A nanobody against an AIG1-type G domain, change by change

Our target is an AIG1-type G domain-containing protein from Percomorphaceae.

Target sequence: TVKISVVTSGQTFGAHDELLNQLGRKLELLQTDRDRSSVTMLFCPITSRVGSDVEAAMSNLSGTGDQNVILVLMHHTRDPSYSTAGTDWADVYPNVISSVHVLFHESVPGLLTCSQNNMAVDQMLRKL

Starting nanobody, numbered sequentially rather than by an antibody scheme: QVQLQESGGGLVQAGGSLRLSCAASGYTSSIYLTGWYRQAPGKEREFVAAILDDGGTFYADSVKGRFTISRDNAKNTVYLQMNSLKPEDTAVYYCAADSEEYGGYRYWGQGTQVTVSS

Predicted starting complex, target first:
């Protein structure tokens, strides 16, 4: 059983719930408040600039600075081959243990079906 | 497109100082983060320091207090001032610039050798 807290920094149209469901098929996840969790999952939809959106999301994650964070950058696109190469935010923020990228779109229930989303799930499972 | 050119590497005795430069050209207005990474022989590339476009700075624990990252916006150049150098700082140092292109894109320089002798 892995105790997690869930924070979203913007509108995900249910995509973050689908991601949690996919993780829950492989792990027993227990959503708790941050004080009782070992990991905070921060879902950050990218609506403007990647750097600004991440900085805002991390700034609004106030409270205990020691909490381990999995940062999930959510890119609003229909293109399953959309490039997400860039900053590894675990290098930049000491409390970020993993940063992963997923693709979603408000017109597609849940997440896009693509290899990048499958790899993101595997990456998160290795850290949980 | 962004091009990065590192300079300032070399041989220095332990306890000495070097200043690395990373000059950026091309579509530099899209860059939101510039950083330094290093790779010693037989080891994985590791994070050293980074600076955001708003001036925020980040450092690996192994270099805090010894290294300082800074930027000269007029020259599109990021600097890494390395003081109190140790033999374990010996590595190829790479500049990386992260741009807003797509969902994020990282450009790499070619690297500059830093060798610290005891």
């Amino acid at each position: 059983t892995v105790k997690i807290s869930v924070v979203t920094s913007g509108q995900t149209f249910g995509a973050h719930d689908e991601l949690l469901n996919q993780l829950g098929r492989k792990l027993e996840l227990l959503q708790t408040d941050r004080d009782r969790s070992s990991v905070t999952m921060l879902f950050c939809p990218i609506t403007s600039r990647v750097g600004s959106d991440v900085e805002a999301a991390m700034s609004n994650l106030s409270g205990t600075g020691d909490q381990n964070v999995i940062l999930v950058l959510m890119h609003h696109t229909r293109d399953p081959s959309y490039s997400t190469a860039g900053t590894d935010w675990a290098d930049v923020y000491p409390n970020v243990i993993s940063s992963v990228h997923v693709l979603f779109h408000e017109s597609v229930p849940g997440l896009l079906t693509c290899s990048q989303n499958n790899m993101a799930v595997d990456q998160m499972l290795r850290k949980l | 497109q962004v091009q990065l050119q590192e300079s300032g590497g070399g041989l220095v005795q332990a306890g000495g100082s070097l200043r690395l430069s990373c000059a950026a050209s091309g579509y530099t207005s899209s860059i939101y983060l510039t950083g330094w990474y290093r790779q010693a022989p037989g080891k994985e590339r590791e994070f050293v320091a980074a600076i955001l476009d708003d001036g925020g700075t980040f450092y690996a624990d192994s270099v805090k207090g010894r290294f300082t990252i800074s930027r000269d916006n007029a020259k599109n150049t990021v600097y890494l001032q390395m003081n109190s150098l140790k033999p374990e700082d010996t590595a190829v140092y790479y500049c990386a610039a992260d741009s807003e292109e797509y969902g994020g894109y990282r450009y790499w320089g070619q690297g500059t050798q830093v060798t610290v002798s005891s």

All structures and binding effects here are computed, and only experiments could confirm them.

We begin with Y105F, in CDR3, and predicted affinity is lower than at the start. The binder's Tyr105 makes a backbone hydrogen bond with the target's Ala85. Phenylalanine has the same backbone and lacks only the hydroxyl, yet the variant has no reliable placement on the target. The contacts don't explain why.

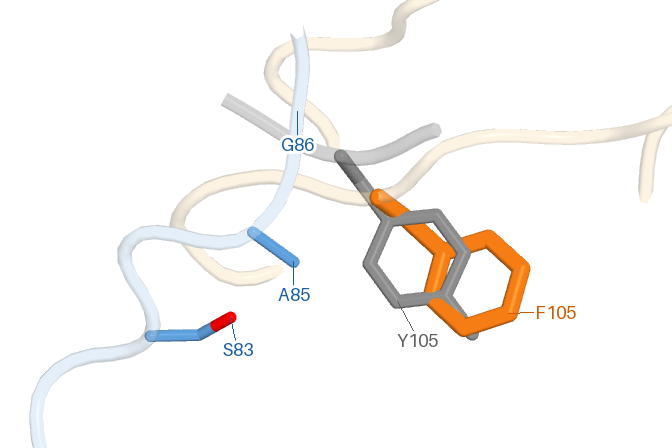
Y105F near the target's Ser83, Ala85 and Gly86, with the old side chain in gray, the new one in orange and target residues in blue. Throughout, dashed lines are the polar contacts of just the one model drawn; the text follows the consensus of the predictions, so the two can differ.

With D98E, also in CDR3, the modelled interaction gets much weaker. The binder's Asp98 rests against the target's Thr87 and hydrogen-bonds to it. Glutamate keeps the charge but adds a carbon, and the binding mode becomes uncertain. Perhaps the longer side chain overshoots its partner.

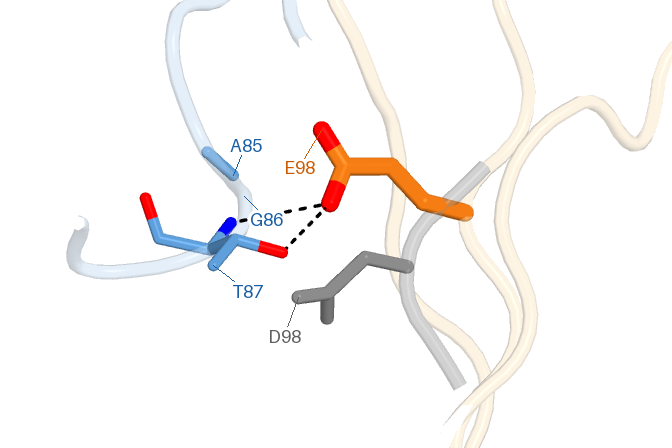
D98E beside the target's Ala85, Gly86 and Thr87.

F58K, in CDR2, comes out ahead in the prediction and gives us a new best design so far. Like the phenylalanine it replaces, Lys58 lies against the target's Val92 and Tyr93, while the binder's Leu33 shifts from the target's Thr87 to Trp89. Lysine's hydrocarbon stem can evidently stand in for the ring, though no new polar bond accounts for the gain.

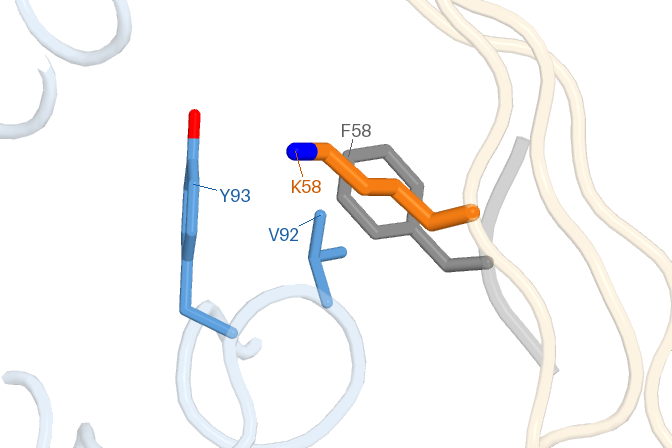
F58K with the target's Val92 and Tyr93.

On that design we try S30L, in CDR1, which is expected to reduce affinity sharply. The binder's Ser30 only grazes the target's Arg49, and with leucine no dependable complex emerges. So light a contact explains little, although a bulky side chain might disturb the loop.

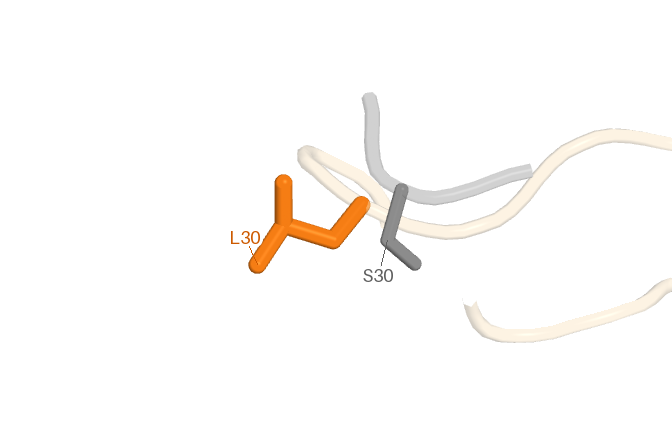
S30L laid onto the earlier design's pose, with no target residue close enough to draw.

Next is L33Q+Y102G, far inferior by the score. In CDR1, Leu33 offers a nonpolar surface to the target's Trp89. In CDR3, Tyr102 touches the target's Ser83 and bonds through its backbone to Tyr82. Glutamine makes the first position polar, glycine strips the ring from the second, and the model cannot settle on a placement. Either change could be responsible.

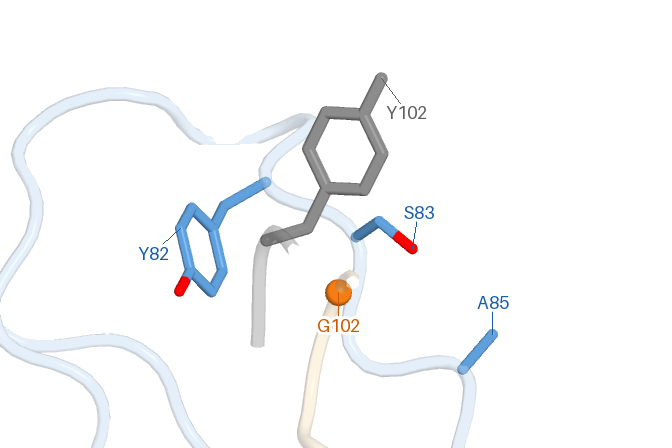
Y102G near the target's Tyr82, Ser83 and Ala85.

With G104T, in CDR3, predicted affinity is much higher. The binder's Gly104 has just a backbone hydrogen bond to the target's Ala85. Thr104 keeps it, adds backbone bonding to Ser83 and leans on Thr84, and its hydroxyl reaches the backbone of both Ser83 and Ala85. A small polar side chain plausibly suits this target loop because its main chain is available for bonding.

The rest of the interface adjusts too. The binder's Ser29 gains a backbone hydrogen bond to the target's Arg49, Leu52 meets Gly51, and Asp98 meets Gly86. The binder's Tyr37 loses its hydrogen bond to Asp91, and Glu100 loses its salt bridge and packing with Arg49. We carry Thr104 forward alongside Lys58.

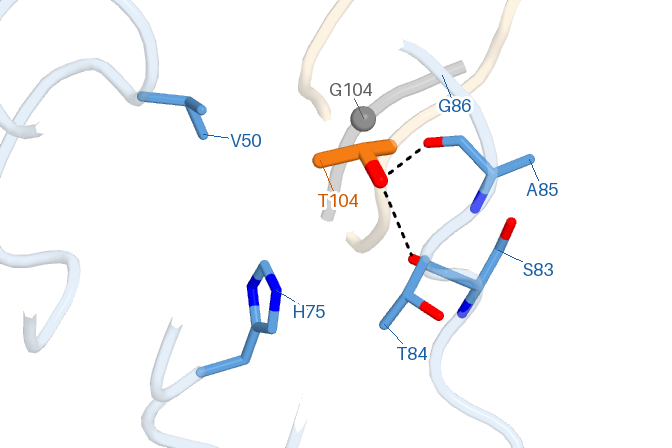
G104T among the target's Val50, His75, Ser83, Thr84, Ala85 and Gly86.

K58Y+R106F comes out far behind the best design so far in the prediction. Before, the binder's Lys58 sits on the target's Val92 and Tyr93, and Arg106 of CDR3 on Gly86. Now the nanobody docks differently: Tyr58 contacts the target's Ser115, Asn118 and Met119 and hydrogen-bonds to Asp122, while Phe106 just brushes Asp88 and Gln123. Two positive charges go at once, so we cannot pin the move on either change.

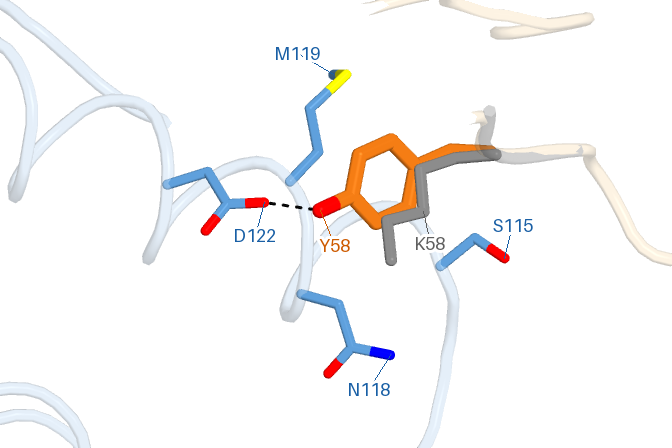
K58Y with the old binder laid onto the new pose, near the target's Ser115, Asn118, Met119 and Asp122.

Back at position 98, D98L makes the modelled interaction much weaker. By now the binder's Asp98 touches the target's Gly86 and Thr87, and hydrogen-bonds to both the backbone and side chain of Thr87. Leucine's side chain can make neither bond, which may be why no trustworthy pose is found.

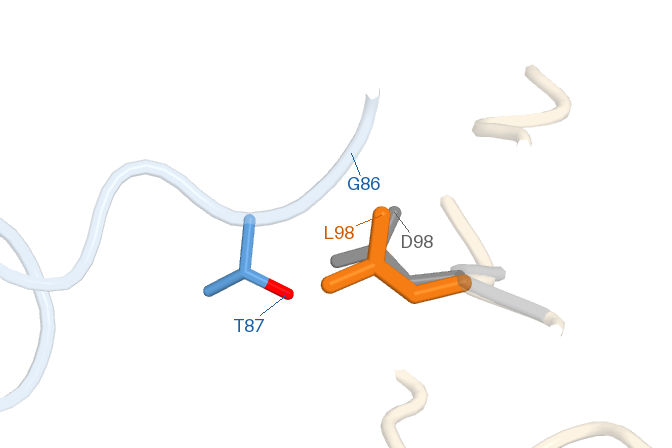
D98L laid onto the earlier design's pose, beside the target's Gly86 and Thr87.

For L52D+G103R, predicted affinity is much lower, and the docking is unresolved. In CDR2, Leu52 lies against the target's Gly51 and Glu55, so aspartate would put one negative charge next to another. In CDR3, Gly103 makes a backbone hydrogen bond to the target's Tyr82, and arginine adds considerable bulk there. This variant cannot separate the two effects.

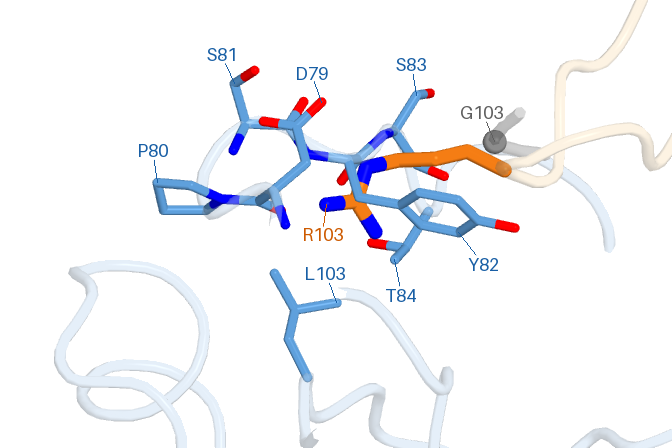
G103R laid onto the earlier design's pose, near the target's Asp79 through Thr84 and Leu103.

D98H is far inferior by the score, again without a convincing complex. Histidine can form hydrogen bonds, but its ring probably cannot copy the fit of Asp98 against the target's Gly86 and Thr87. Together with glutamate and leucine, this suggests that the position needs both short reach and a good hydrogen-bond acceptor.

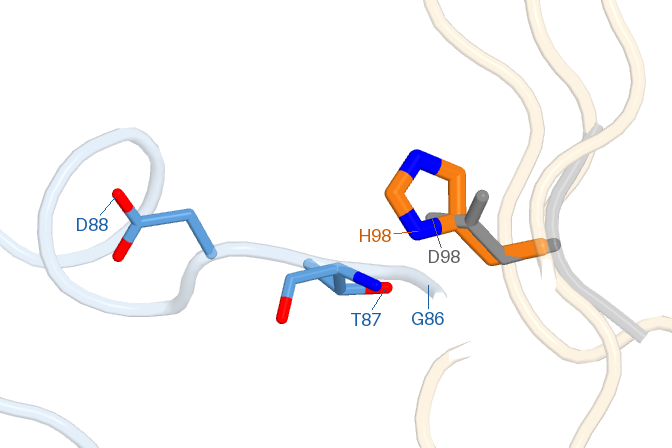
D98H laid onto the earlier design's pose, beside the target's Gly86, Thr87 and Asp88.

Y32N+L52Y is expected to reduce affinity greatly. Tyr32, in CDR1, spans the target's Val50, Gly51 and Trp89 and hydrogen-bonds to Thr87, and asparagine is too small to cover all that. Meanwhile, a larger ring replaces the binder's Leu52 beside the target's Gly51 and Glu55. The pair leaves the binding mode undefined, so we cannot read either change alone.

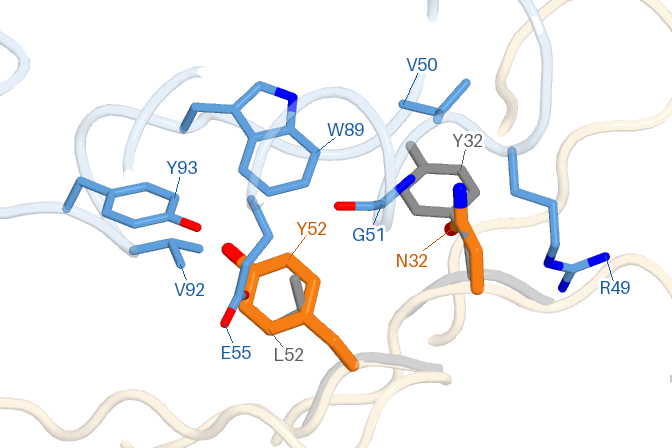
Y32N+L52Y laid onto the earlier design's pose, near target residues including Val50, Gly51, Glu55 and Trp89.

L52Y+D54S, both in CDR2, is superior by the score and becomes the best design so far. Tyr52 keeps leucine's contacts with the target's Gly51 and Glu55, extends to Trp89 and hydrogen-bonds to Tyr93. The binder's Asp54 holds a negative charge close to Glu55, whereas Ser54 makes a hydrogen bond to it. Both look helpful, though neither is tested alone. Since Tyr52 is accommodated here, losing Tyr32 is the likelier problem in the previous variant.

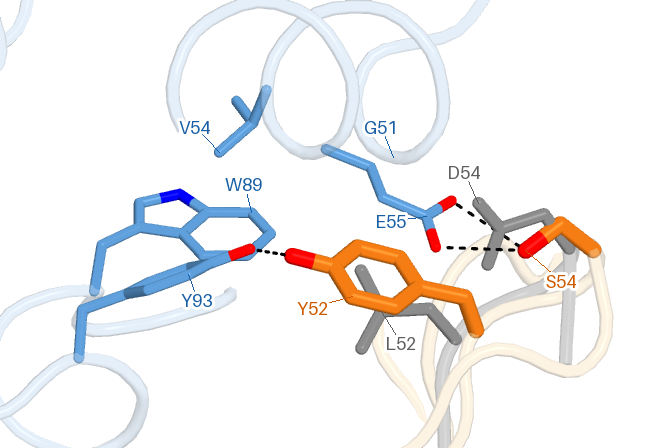
L52Y+D54S with the target's Gly51, Val54, Glu55, Trp89 and Tyr93.

Building on that, we try L33I+G56S, and the modelled interaction gets much weaker. The binder's Leu33 nestles against the target's Thr87 and Trp89, while Gly56, in CDR2, scarcely reaches Glu55. Isoleucine moves a branch closer to the backbone, serine restricts a flexible position, and no clear placement remains.

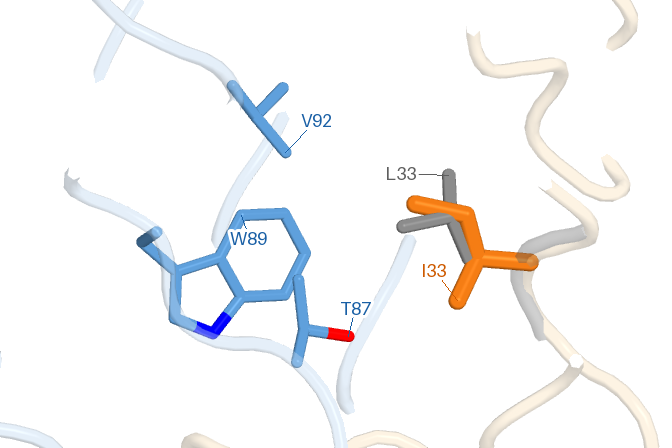
L33I laid onto the earlier design's pose, near the target's Thr87, Trp89 and Val92.

L33I alone also comes out far behind in the prediction, with the docking again in doubt. This change therefore suffices for a large loss, and the effect of G56S stays unknown. Isoleucine matches leucine in size and nonpolar character, so shape probably matters against the target's Thr87 and Trp89.

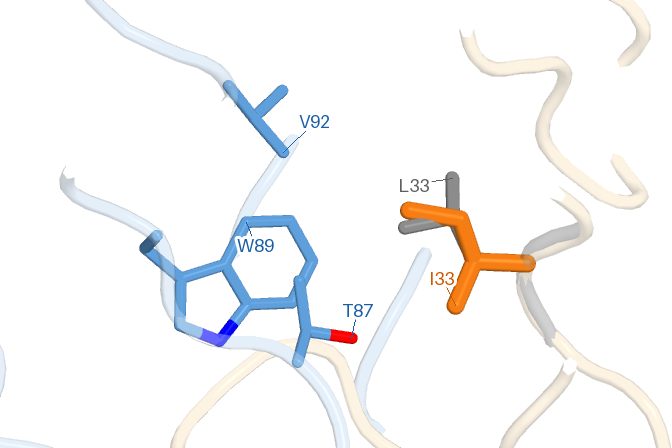
L33I as a single change, laid onto the earlier design's pose beside the target's Thr87, Trp89 and Val92.

With G103R by itself, predicted affinity is much lower. The binder's Gly103 by now only skims the target's Tyr82 and Ser83. Arg103 forms a salt bridge with the target's Asp79, bonds to the backbone of Ser81 and touches Ser83, and the binder's Arg106 gains a hydrogen bond to Thr87. But the binder's Tyr32 loses both hydrogen bonds to Thr87 and its contact with Trp89. The new contacts at the edge apparently cost more valuable ones at the center.

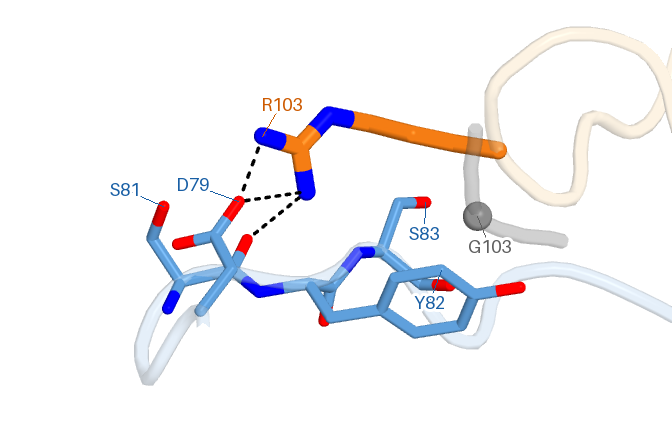
G103R with the target's Asp79, Ser81, Tyr82 and Ser83.

The best design overall carries L52Y+D54S+F58K+G104T. Its predicted affinity is much higher than at the start, and its interface is modelled with confidence.

Final sequence: QVQLQESGGGLVQAGGSLRLSCAASGYTSSIYLTGWYRQAPGKEREFVAAIYDSGGTKYADSVKGRFTISRDNAKNTVYLQMNSLKPEDTAVYYCAADSEEYGTYRYWGQGTQVTVSS

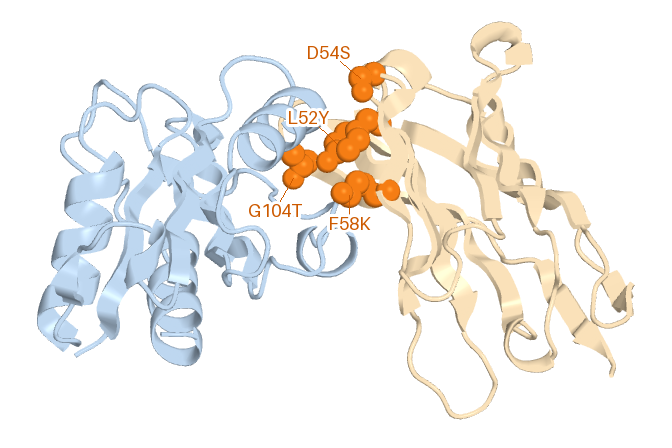
The whole final complex, with the target in pale blue, the binder in pale orange and the side chains that differ from the start as orange spheres.

So what does this target want? The predictions favor a binder that holds the target's loop from Ser83 to Thr87 with short polar side chains, Asp98 and Thr104, and covers Trp89 with Tyr32 and Leu33. Near the target's Glu55 they favor the pairing of aromatic Tyr52 with neutral Ser54, and over Val92 and Tyr93 they favor Lys58. In the final model, the binder's Asp53 also pairs with the target's Arg49, and framework residues Tyr37 and Phe47 rest on Asp91.

The predictions argue against larger side chains at binder position 98, leucine at 30, arginine at 103 and, more tentatively, negative charge facing Glu55. Even the conservative swaps L33I and Y105F fare worse in the model. Above all, they favor adding contacts while keeping the hold on the target's Thr87 and Trp89.